The target is a DUF11 domain-containing protein from Arthrobacter.

Target sequence: MAAEPGVPSDPIIASDADEGALDQPILPPADLGGQPSGNAGVRLRVSSVQAVDGVAEGIGEVAGPAIRFTLSLTNETAAPLDLADVVVTVEAGPDALPAGELSGPDVSPFPARAEPAGTVSATYVFLVPVELRDLLRISLNYSPEEPIVVFQGSVPTG

Starting binder: MRLHMLKKRLFFLILSHLKALKEGVLEAPEVTEEDVKKYFSKFSEEERKMIEEVKEEVRKELPEIKLEGVFAEKGRLYVIVRLGDKLYVVKII

Here is the predicted structure of the unmutated complex.
Amino acid sequence: MAAEPGVPSDPIIASDADEGALDQPILPPADLGGQPSGNAGVRLRVSSVQAVDGVAEGIGEVAGPAIRFTLSLTNETAAPLDLADVVVTVEAGPDALPAGELSGPDVSPFPARAEPAGTVSATYVFLVPVELRDLLRISLNYSPEEPIVVFQGSVPTG
Amino acid sequence: MRLHMLKKRLFFLILSHLKALKEGVLEAPEVTEEDVKKYFSKFSEEERKMIEEVKEEVRKELPEIKLEGVFAEKGRLYVIVRLGDKLYVVKII
């Protein structure tokens, strides 16, 4: 689906629901190395983005060219943040091809919660064809009460 | 598994994966009817209704694909689909 003109920074325009049936807002994308804004009290960062040979170890997985990255989350609120239901998705290329997630030995999930002032991290591996790596989109949904955070950009070469 | 974190995005995620599978740009493991018997989940009444809505939408948008089942394991969501004479298990999240 092509983006509408002038829409990427306005979640209301991107919604196809009527006024009373909204899903979670989706924040404008930050660069892969950048800092998202608009999600109060939680700081997120993508790091260690690199190409790996993906190994298929779990249900629904196939092996192939993959991208590994680390997400770090710092909880700047006064309450513990429950991370048991965190959902991370990846899309690649101009057609937003969904990337399959792998569960190999390099993967490490978030712990079940982040304490106030605490930083936690998780490492993910997703199948991403080499030719689609100029445009990678990582979406993080860490709480139903918060907006979905998006990182987008080119996978670094080398 | 609770589907509350996905809501309307679930329709999008499932349809985009299945469209990519049909077009041959997404690969998923082929499974047998025996393999599929290992995969099941108890869903709440609300979750089952949502799954039935997804099944109907897949039937309308992707008639070449039959959504045979949905299951969850270790916080992940999977669909079992028939495309032609073959069954596939597709990891959605």

All structures and outcomes described here are computed predictions, not laboratory measurements.

The first design carries the binder mutation A28->I, and predicted affinity falls steeply. The loop alanine only grazes target V62, and isoleucine adds no more than a brush with G60. Meanwhile the binder shifts, its E27 leaves V62, and its P29 leaves target G60 and E61. The branched side chain probably keeps its neighbours from settling. The starting binder remains the running best.

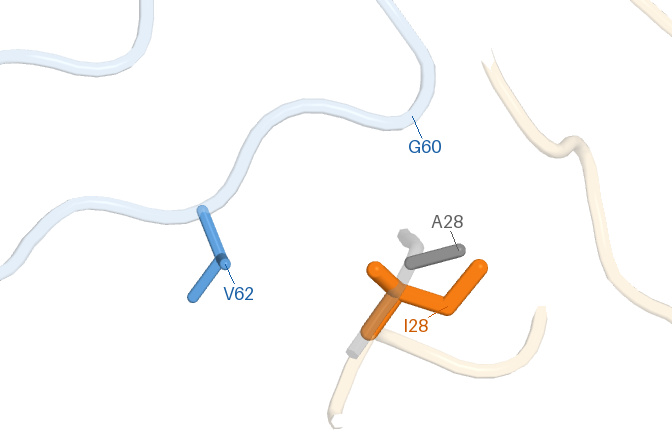
A28->I near target G60 and V62, with the old side chain gray, the new one orange and target residues blue. In every panel, a dashed line is a polar contact in that particular model; the discussion ignores those that don't recur across predictions.

With E27->F/P29->Y/R76->Y, the modelled interface deteriorates badly. Binder F27 keeps target V62 and reaches L127 and P129, but Y29 retains only G60, where proline also met E61 and V62. On the binder's second strand, Y76 rests against target E101 without arginine's salt bridge. The aromatic rings may cost more in fit and charge pairing than they return, though no single mutation can be blamed. All are discarded.

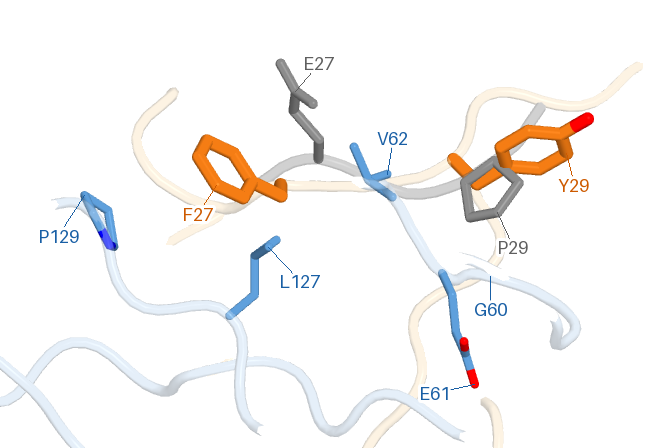
P29->Y and E27->F with target G60, E61, V62, L127 and P129.

E73->Y leaves predicted affinity about the same. On the binder's first strand, tyrosine lies against target I59, which glutamate hardly reaches. Binder Y39, F71, Y78 and V89 already surround I59, so another ring may have little left to bury. E73 stays.

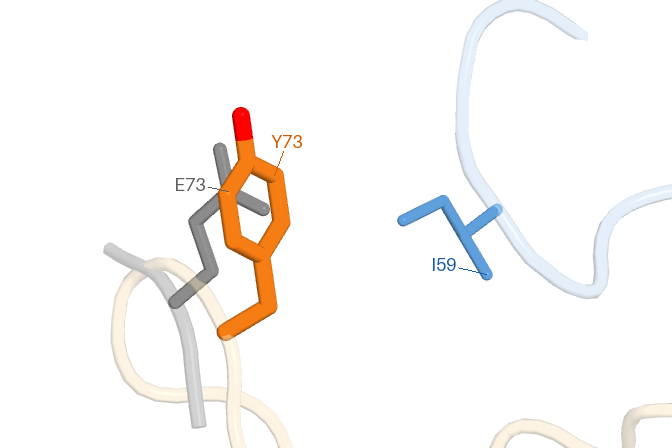
E73->Y beside target I59.

Next comes I93->L, which is expected to make no real difference to affinity. The binder's last residue loses its hold on target V87, while in the shifted pose binder H4 hydrogen-bonds to target D85. The changes may offset each other, or the terminal contact may matter little. Isoleucine is retained.

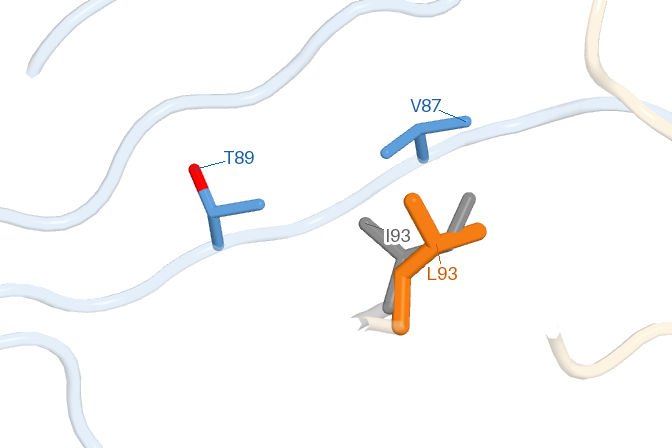
I93->L with target V87 and T89.

L26->F is expected to enhance affinity. Leucine in this binder loop scarcely meets target P98, whereas phenylalanine lies against both P98 and G100. Proline and glycine offer a compact surface that plausibly suits a flat ring. Elsewhere, binder K8 gains a salt bridge to target D18. This design becomes the running best.

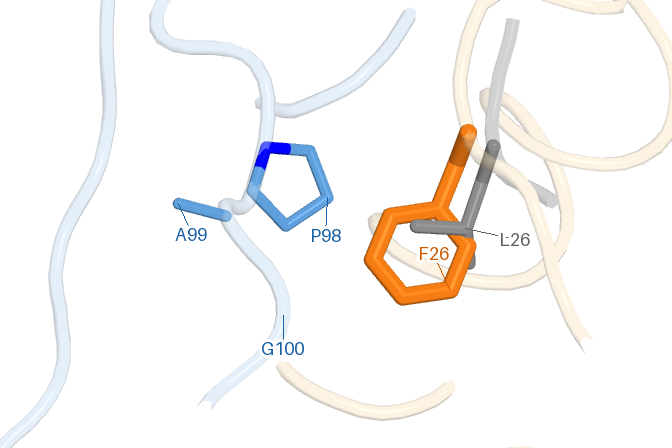
L26->F with target P98, A99 and G100.

For L6->R/F12->K/V25->I, the modelled interface is about as good as the running best. Binder R6 gives up leucine's contact with target V87, leaning on Q24 and hydrogen-bonding to the backbone of L22 and P144. Binder M5 moves onto V87, while H4 takes over from it at target D85 and P144. The binder's K12 finds no lasting partner, and its I25 meets target L97 just as valine does. The contacts seem mostly reshuffled, and the mutations are dropped.

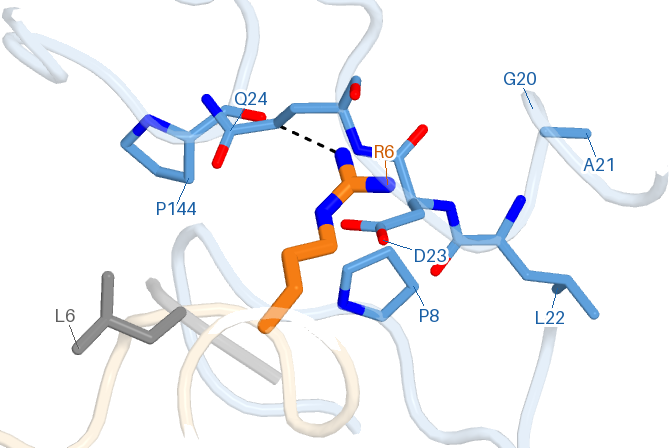
L6->R among target residues including L22, Q24 and P144.

Predicted affinity falls with S16->R/K19->L/F26->H. On the binder's first helix, R16 reaches target P98 and hydrogen-bonds to the D95 backbone, while position 19 stays out of contact. Binder H26 touches target L97 and P98 and bonds to the P98 backbone, but loses G100. Binder K8, R9 and A20 also part from target D18, T89 and P98, respectively. The smaller, more polar ring may contribute to the decline, but so may the bulky arginine. The running best is unchanged.

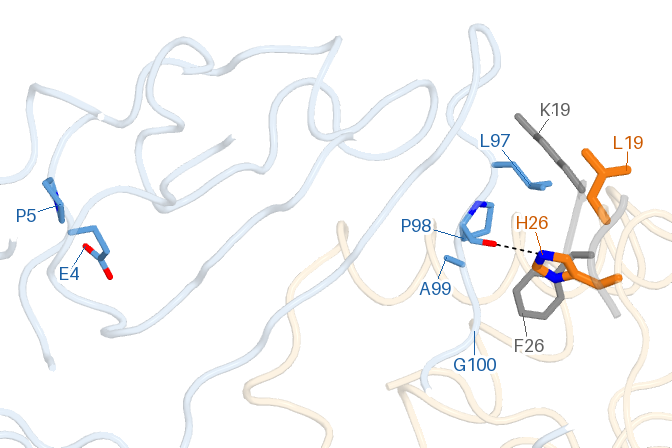
F26->H and K19->L with target E4, P5 and L97 through G100.

The mutation V25->Q has no clear effect on predicted affinity. Glutamine contacts target L97 as valine does, presumably through its methylene groups. Binder K8 loses its salt bridge to target D18, which suggests that this pairing is dispensable. Valine stays.

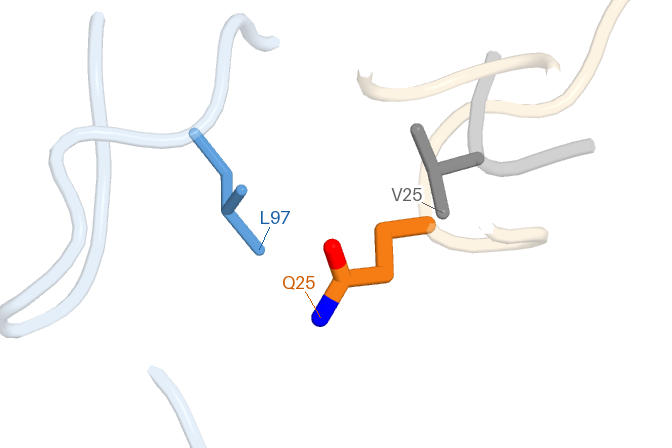
V25->Q beside target L97.

A20->Q is expected to reduce affinity sharply. Alanine on the binder's first helix sits against target P98, and glutamine extends to L97 as well. Yet binder F26 loses target G100, E27 loses V62, and K8 loses D18. The longer side chain likely crowds a close fit and disturbs the adjoining loop, so alanine is kept.

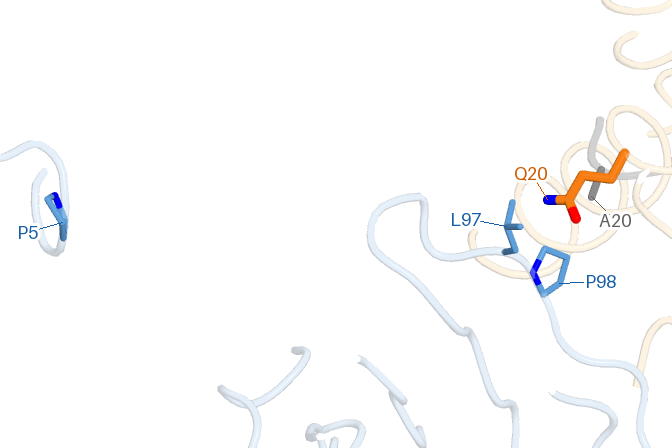
A20->Q with target P5, L97 and P98.

Under L6->I/E23->Q/E27->D, predicted affinity holds roughly steady. Binder I6 still meets target V87, the shorter D27 still meets V62, and position 23 remains clear of the target. As the pose moves, binder H4 and M5 pick up target D85 and V87, while K8 loses D18 and R9 loses T89 and I148. Gains and losses appear to balance, and nothing is carried forward.

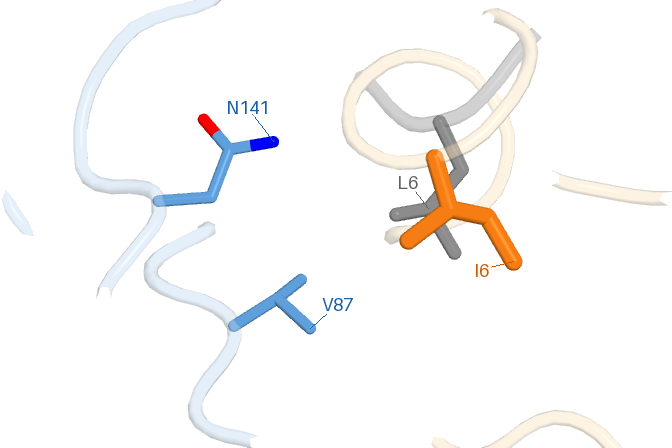
L6->I with target V87 and N141.

R2->M/M5->N/F12->L neither improves nor degrades the modelled interface appreciably. Binder R2 hydrogen-bonds to the target V86 backbone and touches V87, and M5 lies against D85, N141, S143 and P144. Their replacements make no stable contact, nor does L12, and the links from binder K8 and R9 to target D18 and T89 disappear. The contacts do not explain why so much loss is tolerated. The running best stands.

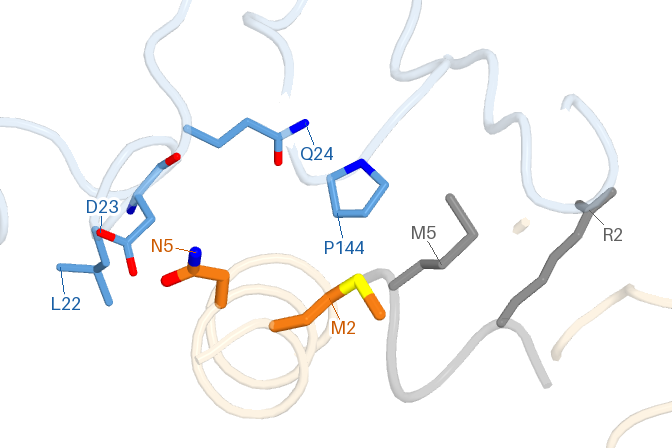
M5->N and R2->M near target L22, D23, Q24 and P144, with the old binder laid onto the new pose.

With L6->I/F12->Y/E73->D, predicted affinity rises. Binder F12 only skims target V7, whereas Y12 hydrogen-bonds to E91, a carboxylate well suited to tyrosine's hydroxyl. Binder position 6 moves from target V87 to Q24, M5 moves onto V87, and H4 replaces M5 at D85 and P144. Binder D73, like glutamate, hardly reaches target I59. A similar rearrangement accompanied L6->R without benefit, and neither lysine nor leucine at position 12 makes the E91 bond. Tyrosine is therefore a plausible contributor, although no design isolates it. All three mutations enter the running best.

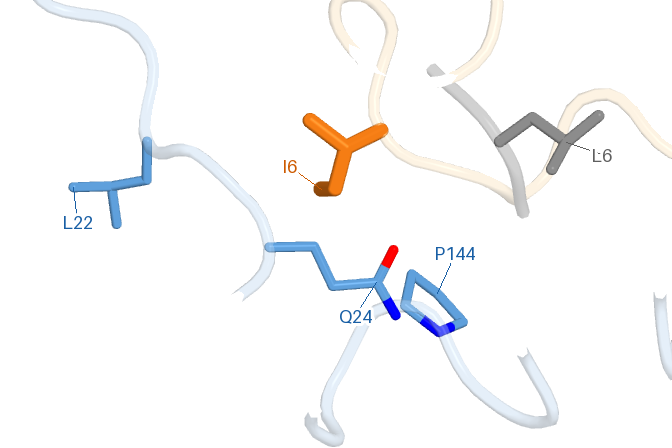
L6->I with target L22, Q24 and P144, with the old binder laid onto the new pose.

R2->L/P29->S/E57->I is expected to leave affinity much as it is. Binder L2 gives up arginine's contacts with target D85 and the V86 backbone, and position 57, on the third helix, touches the target in neither form. Binder S29 loses target V62 but keeps G60 and hydrogen-bonds to the E61 backbone. A small polar residue may fit here more readily than the earlier tyrosine, though both come with other mutations. The set is not adopted.

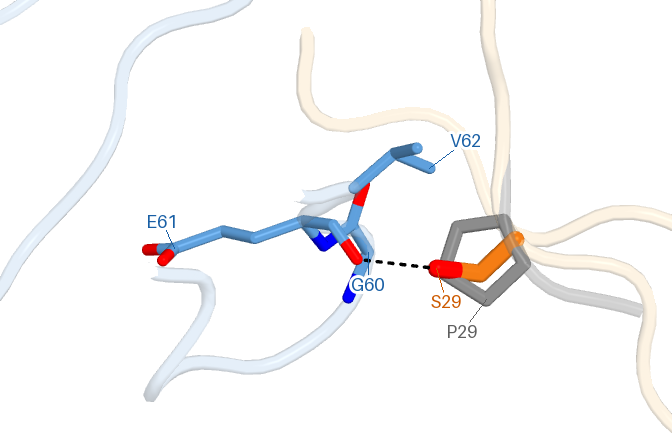
P29->S with target G60, E61 and V62.

The modelled interface is essentially level after K8->R/L10->M/F26->Y. In the running best, binder K8 forms a salt bridge with target D23, and arginine preserves it. Binder position 10 stays out of contact, Y26 covers target P98 and G100 as phenylalanine does, and binder K91 adds a contact with target G60. These conservative swaps seem to do the same jobs, and none is kept.

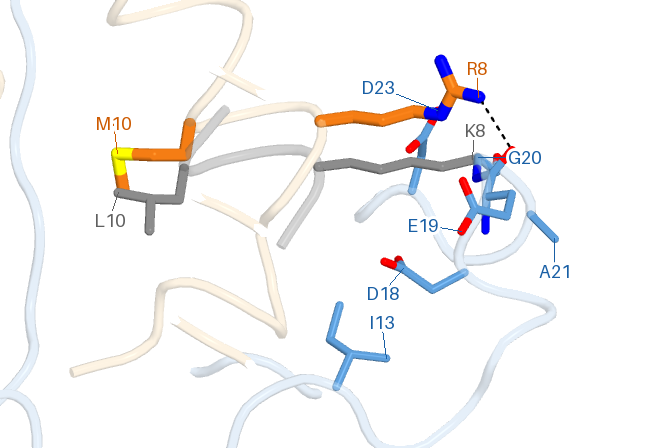
K8->R and L10->M with target residues including I13, D18 and D23.

F26->Y alone also leaves predicted affinity about the same. The binder's ring stays against target P98 and G100, and the hydroxyl gains no hydrogen bond to the target. The shared ring is probably what counts, and phenylalanine remains.

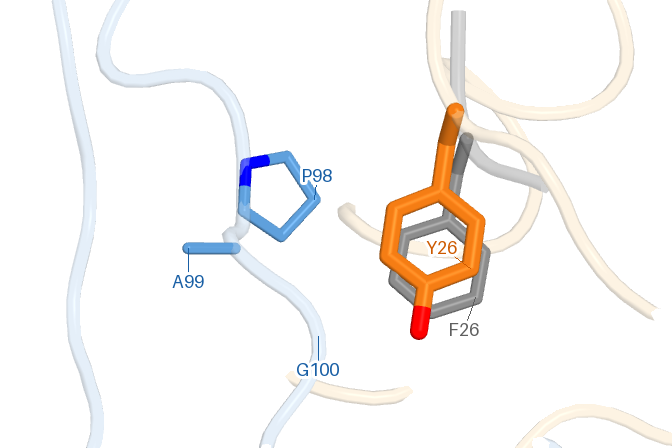
F26->Y with target P98, A99 and G100.

The best design overall carries L6->I/F12->Y/L26->F/E73->D. It has higher predicted affinity than the starting binder, and its interface is modelled with confidence.

Final binder: MRLHMIKKRLFYLILSHLKALKEGVFEAPEVTEEDVKKYFSKFSEEERKMIEEVKEEVRKELPEIKLEGVFADKGRLYVIVRLGDKLYVVKII

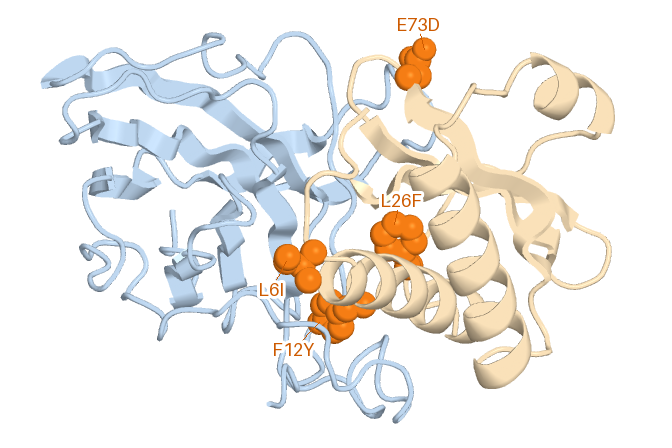
The final complex, with the target pale blue, the binder pale orange and side chains that differ from the start as orange spheres.

The predictions favor a close fit against two target loops. At target L97 to G100, the clearest preference is for phenylalanine or tyrosine at binder position 26, with a small alanine at 20 and more freedom at 25. At target I59 to V62, they favor alanine at binder 28 and a compact proline or serine at 29. Binder Y39, F71, Y78 and V89 provide nonpolar cover for target I59, although they are never varied.

Polar partners complete the modelled interface: tyrosine at binder 12 for target E91, and positive side chains at binder 8, 76 and 91 for target D23, E101 and E61. Their individual contributions remain uncertain. Binder positions 2, 5, 6 and 93 tolerate the substitutions tried. The predictions argue against added bulk at binder 20 or 28, and against the combined aromatic substitutions at 27, 29 and 76, where reaching new target residues comes at the expense of existing contacts.